The target was mannitol-1-phosphate 5-dehydrogenase from Enterobacteriaceae, an enzyme of mannitol metabolism.

Target sequence: MKALHFGAGNIGRGFIGKLLADAGIQLTFADVNQVVLDALNARHSYQVHVVGETEQVDTVSGVNAVSSIGDDVVDLIAQVDLVTTAVGPVVLERIAPAIAKGLVKRKEQGNESPLNIIACENMVRGTTQLKGHVMNALPEDAKAWVEEHVGLSIPPLTASCRLRLLQPTIRWK

Its site comprised a glycine-rich loop and helix (A8 to L20), an exposed strand (Q47 to V51), a largely nonpolar surface around L82, I118 and C120, and neighboring loops.

Starting binder, 65 residues: QHIDFDSYIFRVPKLSDNDYDYDDDDYEYVDDDDGDDNYVTVKLKPNYIRRVYYLIMSVIRLMKQ

Predicted structure:
Amino acid sequence: MKALHFGAGNIGRGFIGKLLADAGIQLTFADVNQVVLDALNARHSYQVHVVGETEQVDTVSGVNAVSSIGDDVVDLIAQVDLVTTAVGPVVLERIAPAIAKGLVKRKEQGNESPLNIIACENMVRGTTQLKGHVMNALPEDAKAWVEEHVGLSIPPLTASCRLRLLQPTIRWK
Amino acid sequence: QHIDFDSYIFRVPKLSDNDYDYDDDDYEYVDDDDGDDNYVTVKLKPNYIRRVYYLIMSVIRLMKQ
Repeated sequence: MKALHFGAGNIGRGFIGKLLADAGIQLTFADVNQVVLDALNARHSYQVHVVGETEQVDTVSGVNAVSSIGDDVVDLIAQVDLVTTAVGPVVLERIAPAIAKGLVKRKEQGNESPLNIIACENMVRGTTQLKGHVMNALPEDAKAWVEEHVGLSIPPLTASCRLRLLQPTIRWK
Repeated sequence: QHIDFDSYIFRVPKLSDNDYDYDDDDYEYVDDDDGDDNYVTVKLKPNYIRRVYYLIMSVIRLMKQ
């Protein structure tokens, strides 16, 4: 199982990346900061120090990073099982064209495997807002295919029917 | 899983001078143990931890079925 995570900042590495890696998911980060990309790609690992009564050091391994700008994220979106984001409201709109291109490539390659896209953002219905941006960037002839094969809303149209069943227990606010 | 829903405080190496997250009410940078300029300490707020953890883990469980 493979994931692409947009946002290789402190939250992306220290929380979301650790969750995904602990679940046994092969993780690629996407970011615009080339210094961050180079650092991640130099060792393919990073440490997270979990602060508590004693400091525990966890190592997230087997990771790589690509630019959010360019063909690598487009190629990855055509192949991965999960896309997550922690980039903030401004950047969320800016990554949508790359996601749309990747979804078109996924369709053109005939990859009908379900893809889930989750915005891990502090926004009212962040995944729904991301869906709006992605749909606006899609060519008209790809929209129906994307709605069939991609879970982009909460509740999602395909895989997130089960997520809807869980929402009453997820509501921590 | 090592996630405490009441509190998650972590440190990660600073990878660049501009390596910080966007401004958000769901987390804060912690000032009280910073003696090392090569690390960033972050405290996630409980509502963010619960929402994101449950959402991610619920989707992962569905994908593994």

All structures were models, and every effect on binding came from computation rather than experiment. Initially, the binder's first strand paired with the target strand, an acidic loop lay by target N10 to R13, and its helix covered the nonpolar surface. Each mutant carried swaps in the binder and was compared with the incumbent, the best design up to that point.

The predicted effect of N47→T/R51→W on binding was neutral. Helix position 47 made no lasting contact with either side chain. R51 had only grazed target E121 and N122, whereas the larger ring of W51 lay against target M123 and P156. Binder D24 and L55 lost contacts, perhaps offsetting this. The starting design remained the incumbent.

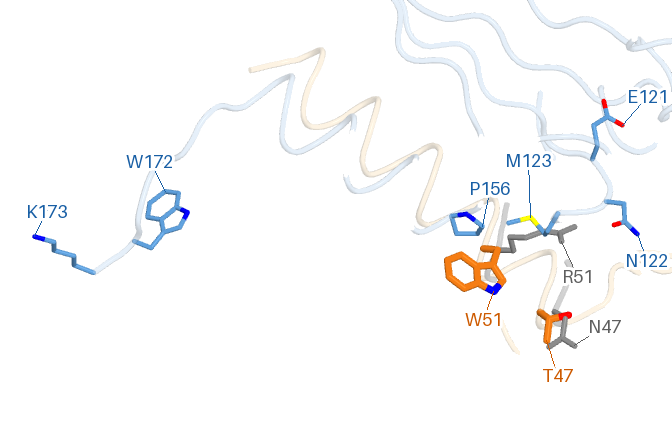
R51→W and N47→T near target E121, N122, M123 and P156, with old side chains gray, new ones orange and target residues blue. Throughout, dashed lines are the polar contacts of just the one model drawn; the text counts only contacts that most of the models share.

With D19→S/L55→F, the target was expected to be held about as tightly, so neither swap was kept. In the loop, serine gave up D19's salt bridge to target R13 and backbone hydrogen bond to target N10. In the helix, F55 retained target I118 and exchanged I154 for P155, L163 and L166. A polar loss and a nonpolar gain may have cancelled.

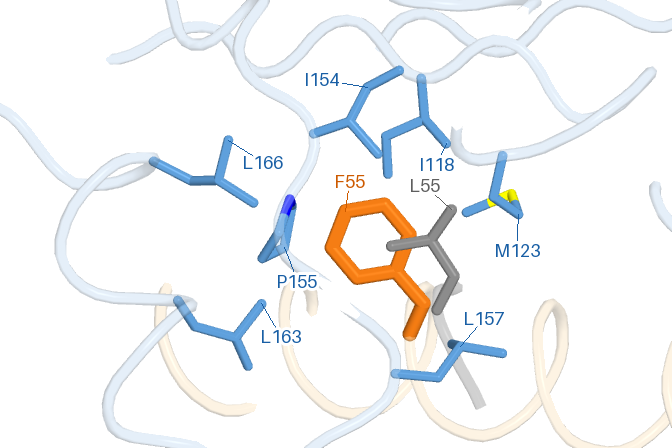
L55→F among target I118, I154, P155, L163 and L166.

Next came Y22→M/Y54→K, which neither raised nor lowered predicted affinity appreciably and was set aside. Y22 had rested on target V87 and G88 and hydrogen-bonded to E121, and methionine kept none of this. Helix position 54 stayed free of the target. The loop tyrosine apparently contributed less than its contacts suggested.

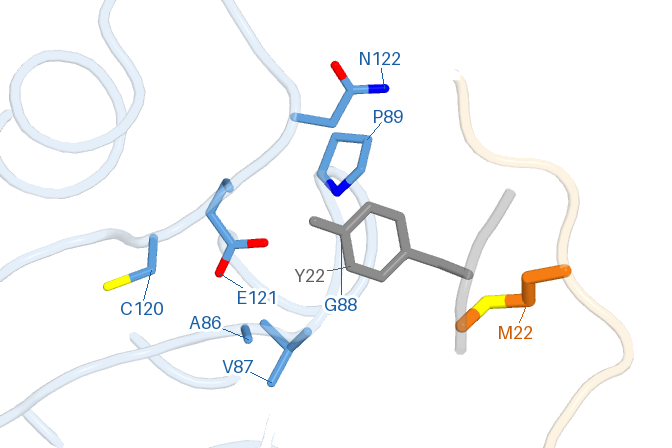
Y22→M beside target V87, G88 and E121.

The computed effect of P13→E/L55→R was favorable, and this mutant became the incumbent. At the end of the first strand, E13 kept the backbone hydrogen bond to target R13, formed a salt bridge with target R43, and paired with the backbone of target Q47, using an amide hydrogen that proline lacks. R55 still lay against target I118 and I154, while its polar tip hydrogen-bonded to T127. Either swap could have been responsible.

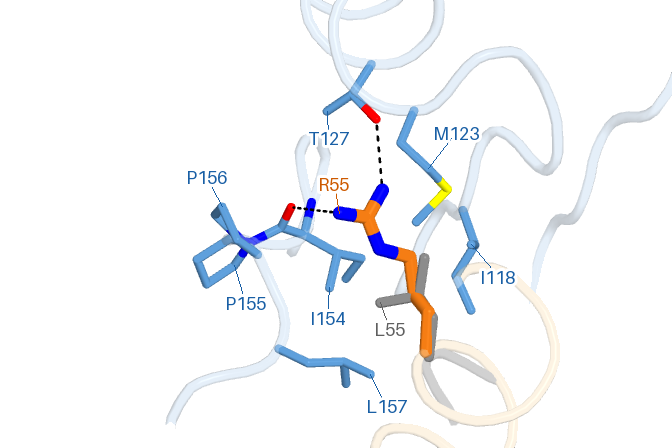
L55→R with target I118, T127 and I154.

Under E13→P/Y54→N/S58→G, the predicted grip was about the same, and the incumbent stood. Proline surrendered the links to target R43 and Q47, but hydrogen bonds from binder Y8 to target G14 and binder S16 to target N33 returned. Helix positions 54 and 58 had little contact to lose. The strand seemed to have two comparable ways of settling.

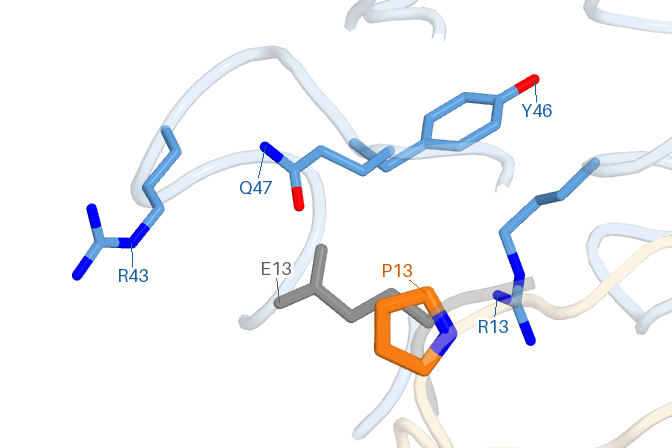
E13→P near target R13, R43 and Q47.

For S16→A/Y54→M, modelled affinity was essentially level, and the pair was dropped. Alanine touched target V35 as serine had, and the incumbent's S16 had no hydrogen bond to forfeit. Position 54 again made no steady contact.

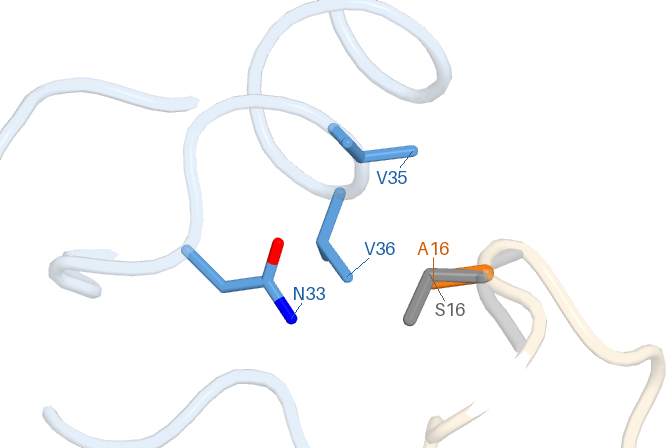
S16→A beside target N33, V35 and V36.

The effect of I9→V/V12→L was predicted to be neutral, leaving the incumbent in place. V9 preserved the backbone pairing with target V51, which needs no particular side chain. L12 stayed against target N10, R13 and G14, trading Y46 for V48. Both strand positions appeared to tolerate small changes in aliphatic size.

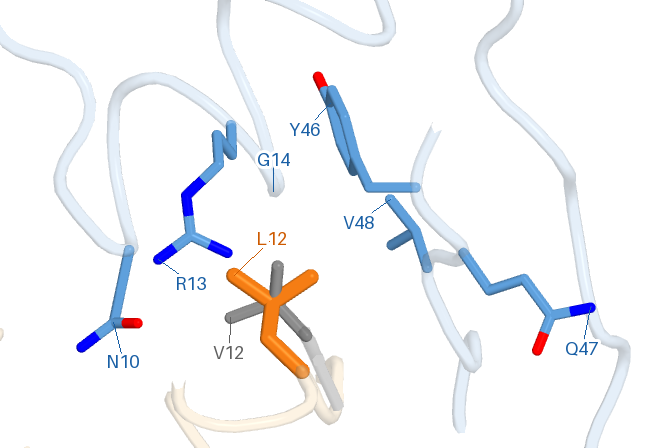
V12→L among target N10, R13, G14, Y46 and V48.

With K14→L/L44→S, the target was expected to be held more weakly, and the mutant was discarded. Loop position 14 only brushed target R13 before and after. L44, in the third strand, had sat against target F15, a contact that small, polar serine lost. Binder Y22 and Y29 also lost contacts. Uncovering F15 was a plausible cause, though the swaps were not tested separately.

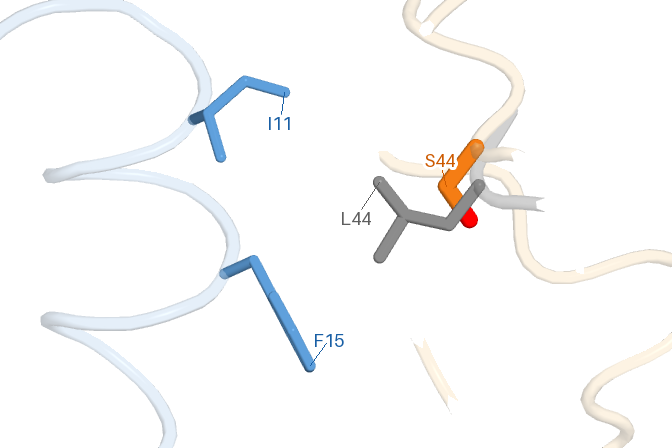
L44→S next to target I11 and F15.

Y54→L/R55→L left computed affinity about where it was and was not adopted. L54 found no partner, while L55 kept target I118 but lost I154 and the hydrogen bond to T127. That bond therefore seemed dispensable, at least alongside E13.

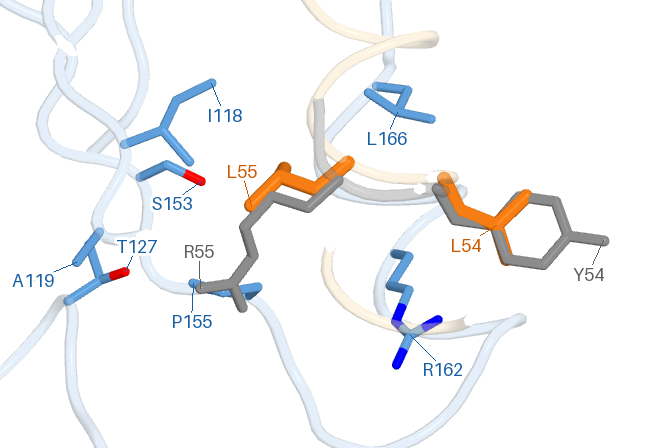
R55→L and Y54→L near target I118, T127 and L166.

The modelled effect of R11→S/M63→Y was neutral, so the incumbent stayed. S11 lost arginine's salt bridge to target E55 and its side-chain contact with H49, yet remained paired with the H49 backbone. Near the helix end, Y63 kept target M1 and D81 but not L82. Backbone pairing probably mattered more at position 11 than charge.

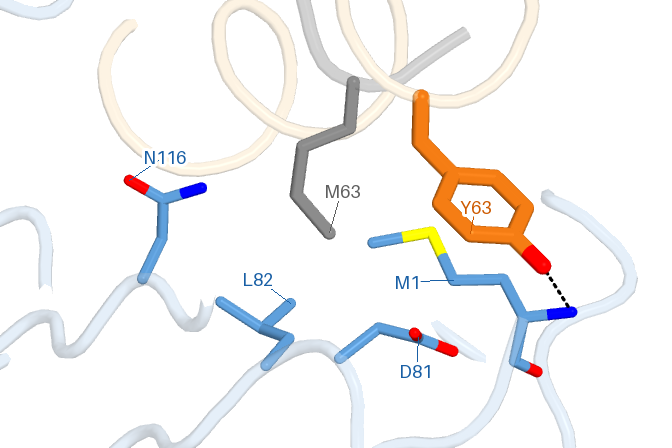
M63→Y with target M1, D81, L82 and N116.

Given D21→R/R51→V/R55→P, the target was predicted to be held about equally tightly, and nothing was carried forward. R21 abandoned aspartate's hydrogen bonds to the backbone of target N10 and I11, V51 hardly reached the target, and P55 lost arginine's contacts. Proline also tends to disrupt helices. Binder Y53 and I60 gained contacts with target F15 and L20, but the contacts did not readily explain such tolerance.

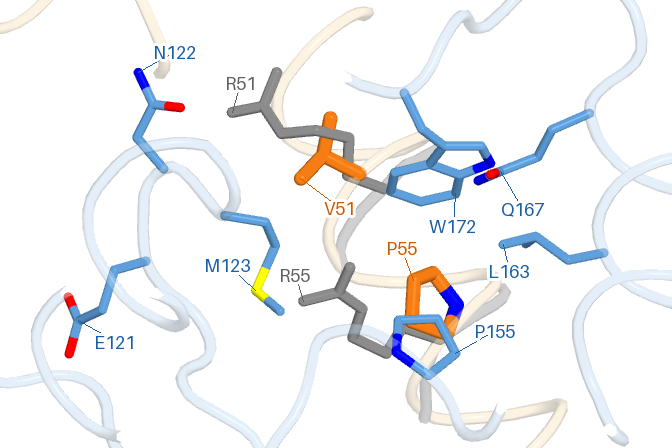
R55→P and R51→V near target E121, N122, M123 and P155.

After V40→I/I56→T, expected affinity was neither clearly higher nor lower, and the incumbent held. I40 met target N10 as valine had. In the helix, the smaller, more polar T56 withdrew from target I16 and L19 and only skimmed C120. New contacts from binder D4 and F5 to target K173 and W172, respectively, may have compensated.

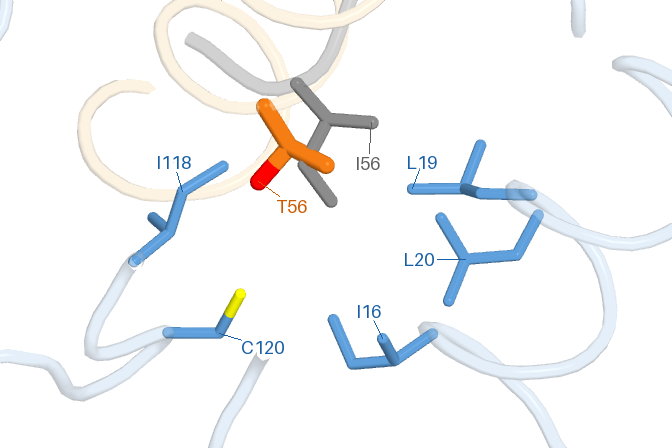
I56→T facing target I16, L19, I118 and C120.

The predicted effect of F10→L/S58→D was neutral, and both swaps were dropped. L10 kept target G14 and F15 and reached V50, while losing N10, I11 and V48. D58 did not engage the target. A nonpolar side chain without a ring seemed sufficient at this strand position.

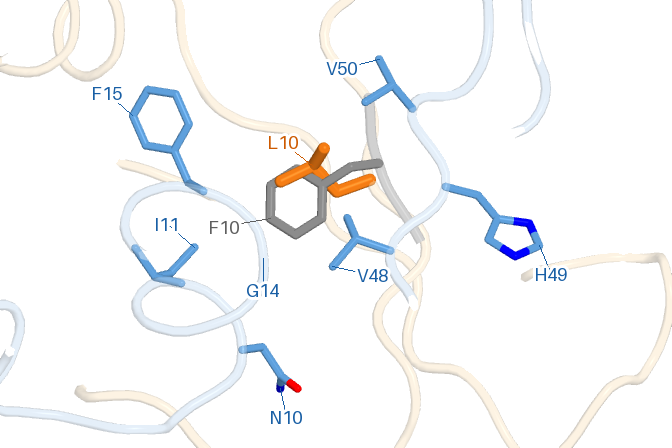
F10→L among target N10, I11, G14, F15, V48 and V50.

With E13→P/R51→V, the computed hold on the target was about the same, and the incumbent was retained. The links to target R43 and Q47 again gave way to hydrogen bonds from binder Y8 and S16. V51 lost only arginine's glancing contacts around target N122.

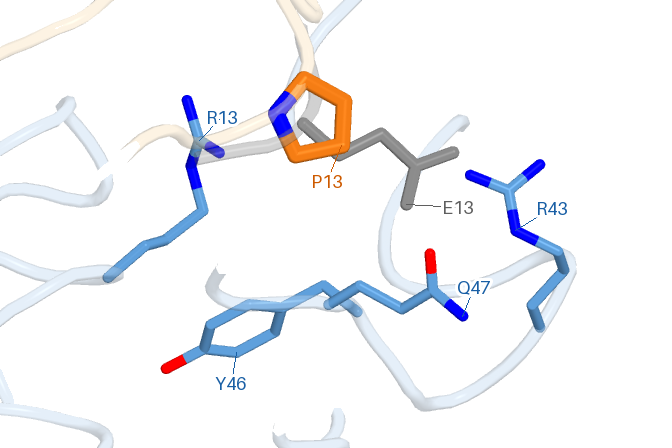
E13→P beside target R13, R43, Y46 and Q47.

D24→S/K64→R raised predicted affinity and became the incumbent. Loop position 24 had no steady target contact in either form. At the helix end, R64 kept lysine's hydrogen bond to the backbone of target A23 but lost its contact with M1. The contacts did not explain the gain, although removing a charge from the crowded acidic loop might have helped.

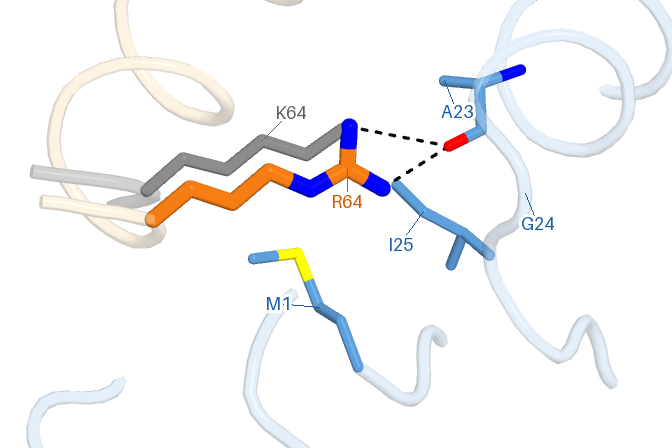
K64→R near target M1, A23, G24 and I25.

The modelled effect of F5→L/E13→P/Y27→F was favorable, and all three swaps were kept. Position 5, in the N-terminal loop, made no steady contact either way. F27, in the second strand, lay against target I11 as tyrosine had, without the hydroxyl. P13 made its familiar exchange of contacts. Since earlier mutants containing E13→P had been neutral, the other swaps were likelier contributors, but neither was isolated.

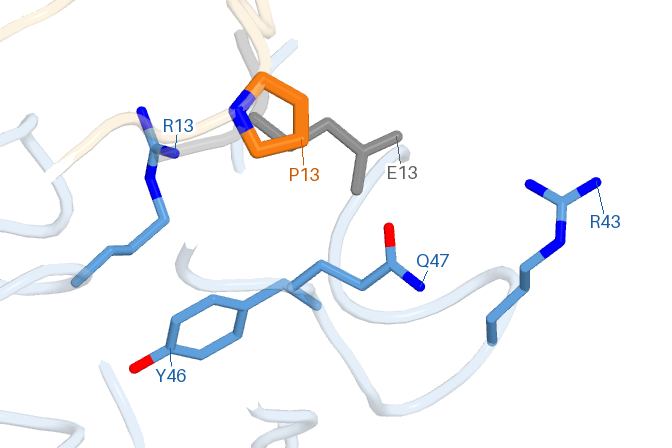
E13→P with target R13, R43, Y46 and Q47.

This last mutant was the best overall, predicted to bind far better than the start and modelled with a confident interface. Its net changes were F5→L/D24→S/Y27→F/L55→R/K64→R.

Final binder: QHIDLDSYIFRVPKLSDNDYDYDSDDFEYVDDDDGDDNYVTVKLKPNYIRRVYYRIMSVIRLMRQ

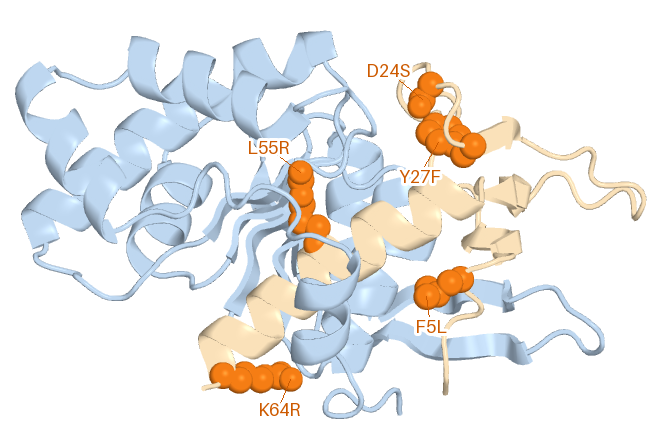
The final complex, with the target pale blue, the binder pale orange and side chains that differ from the start as orange spheres.

Overall, the predictions favored a strand paired with target H49 and V51 through the backbone of binder positions 11 and 9, with nonpolar side chains at 10 and 12. They favored hydrophobic cover for target I11, F15 and L19, supplied by binder F27, L44, Y48, V52, Y53 and I56, among others. The helix continued across target I118 with R55 and V59, and ended with a basic residue at 64 bonding to the backbone of target A23. Binder D19 and D21 complemented target R13 and the N10 to I11 backbone, though mutants lacking either held level.

Position 13 accepted proline or glutamate, and 51, 54, 55 and 58 tolerated varied chemistry, so extra contacts there were no assurance of a predicted gain. The combination to avoid was leucine at 14 with serine at 44, most plausibly because target F15 needs a sizeable nonpolar partner at 44.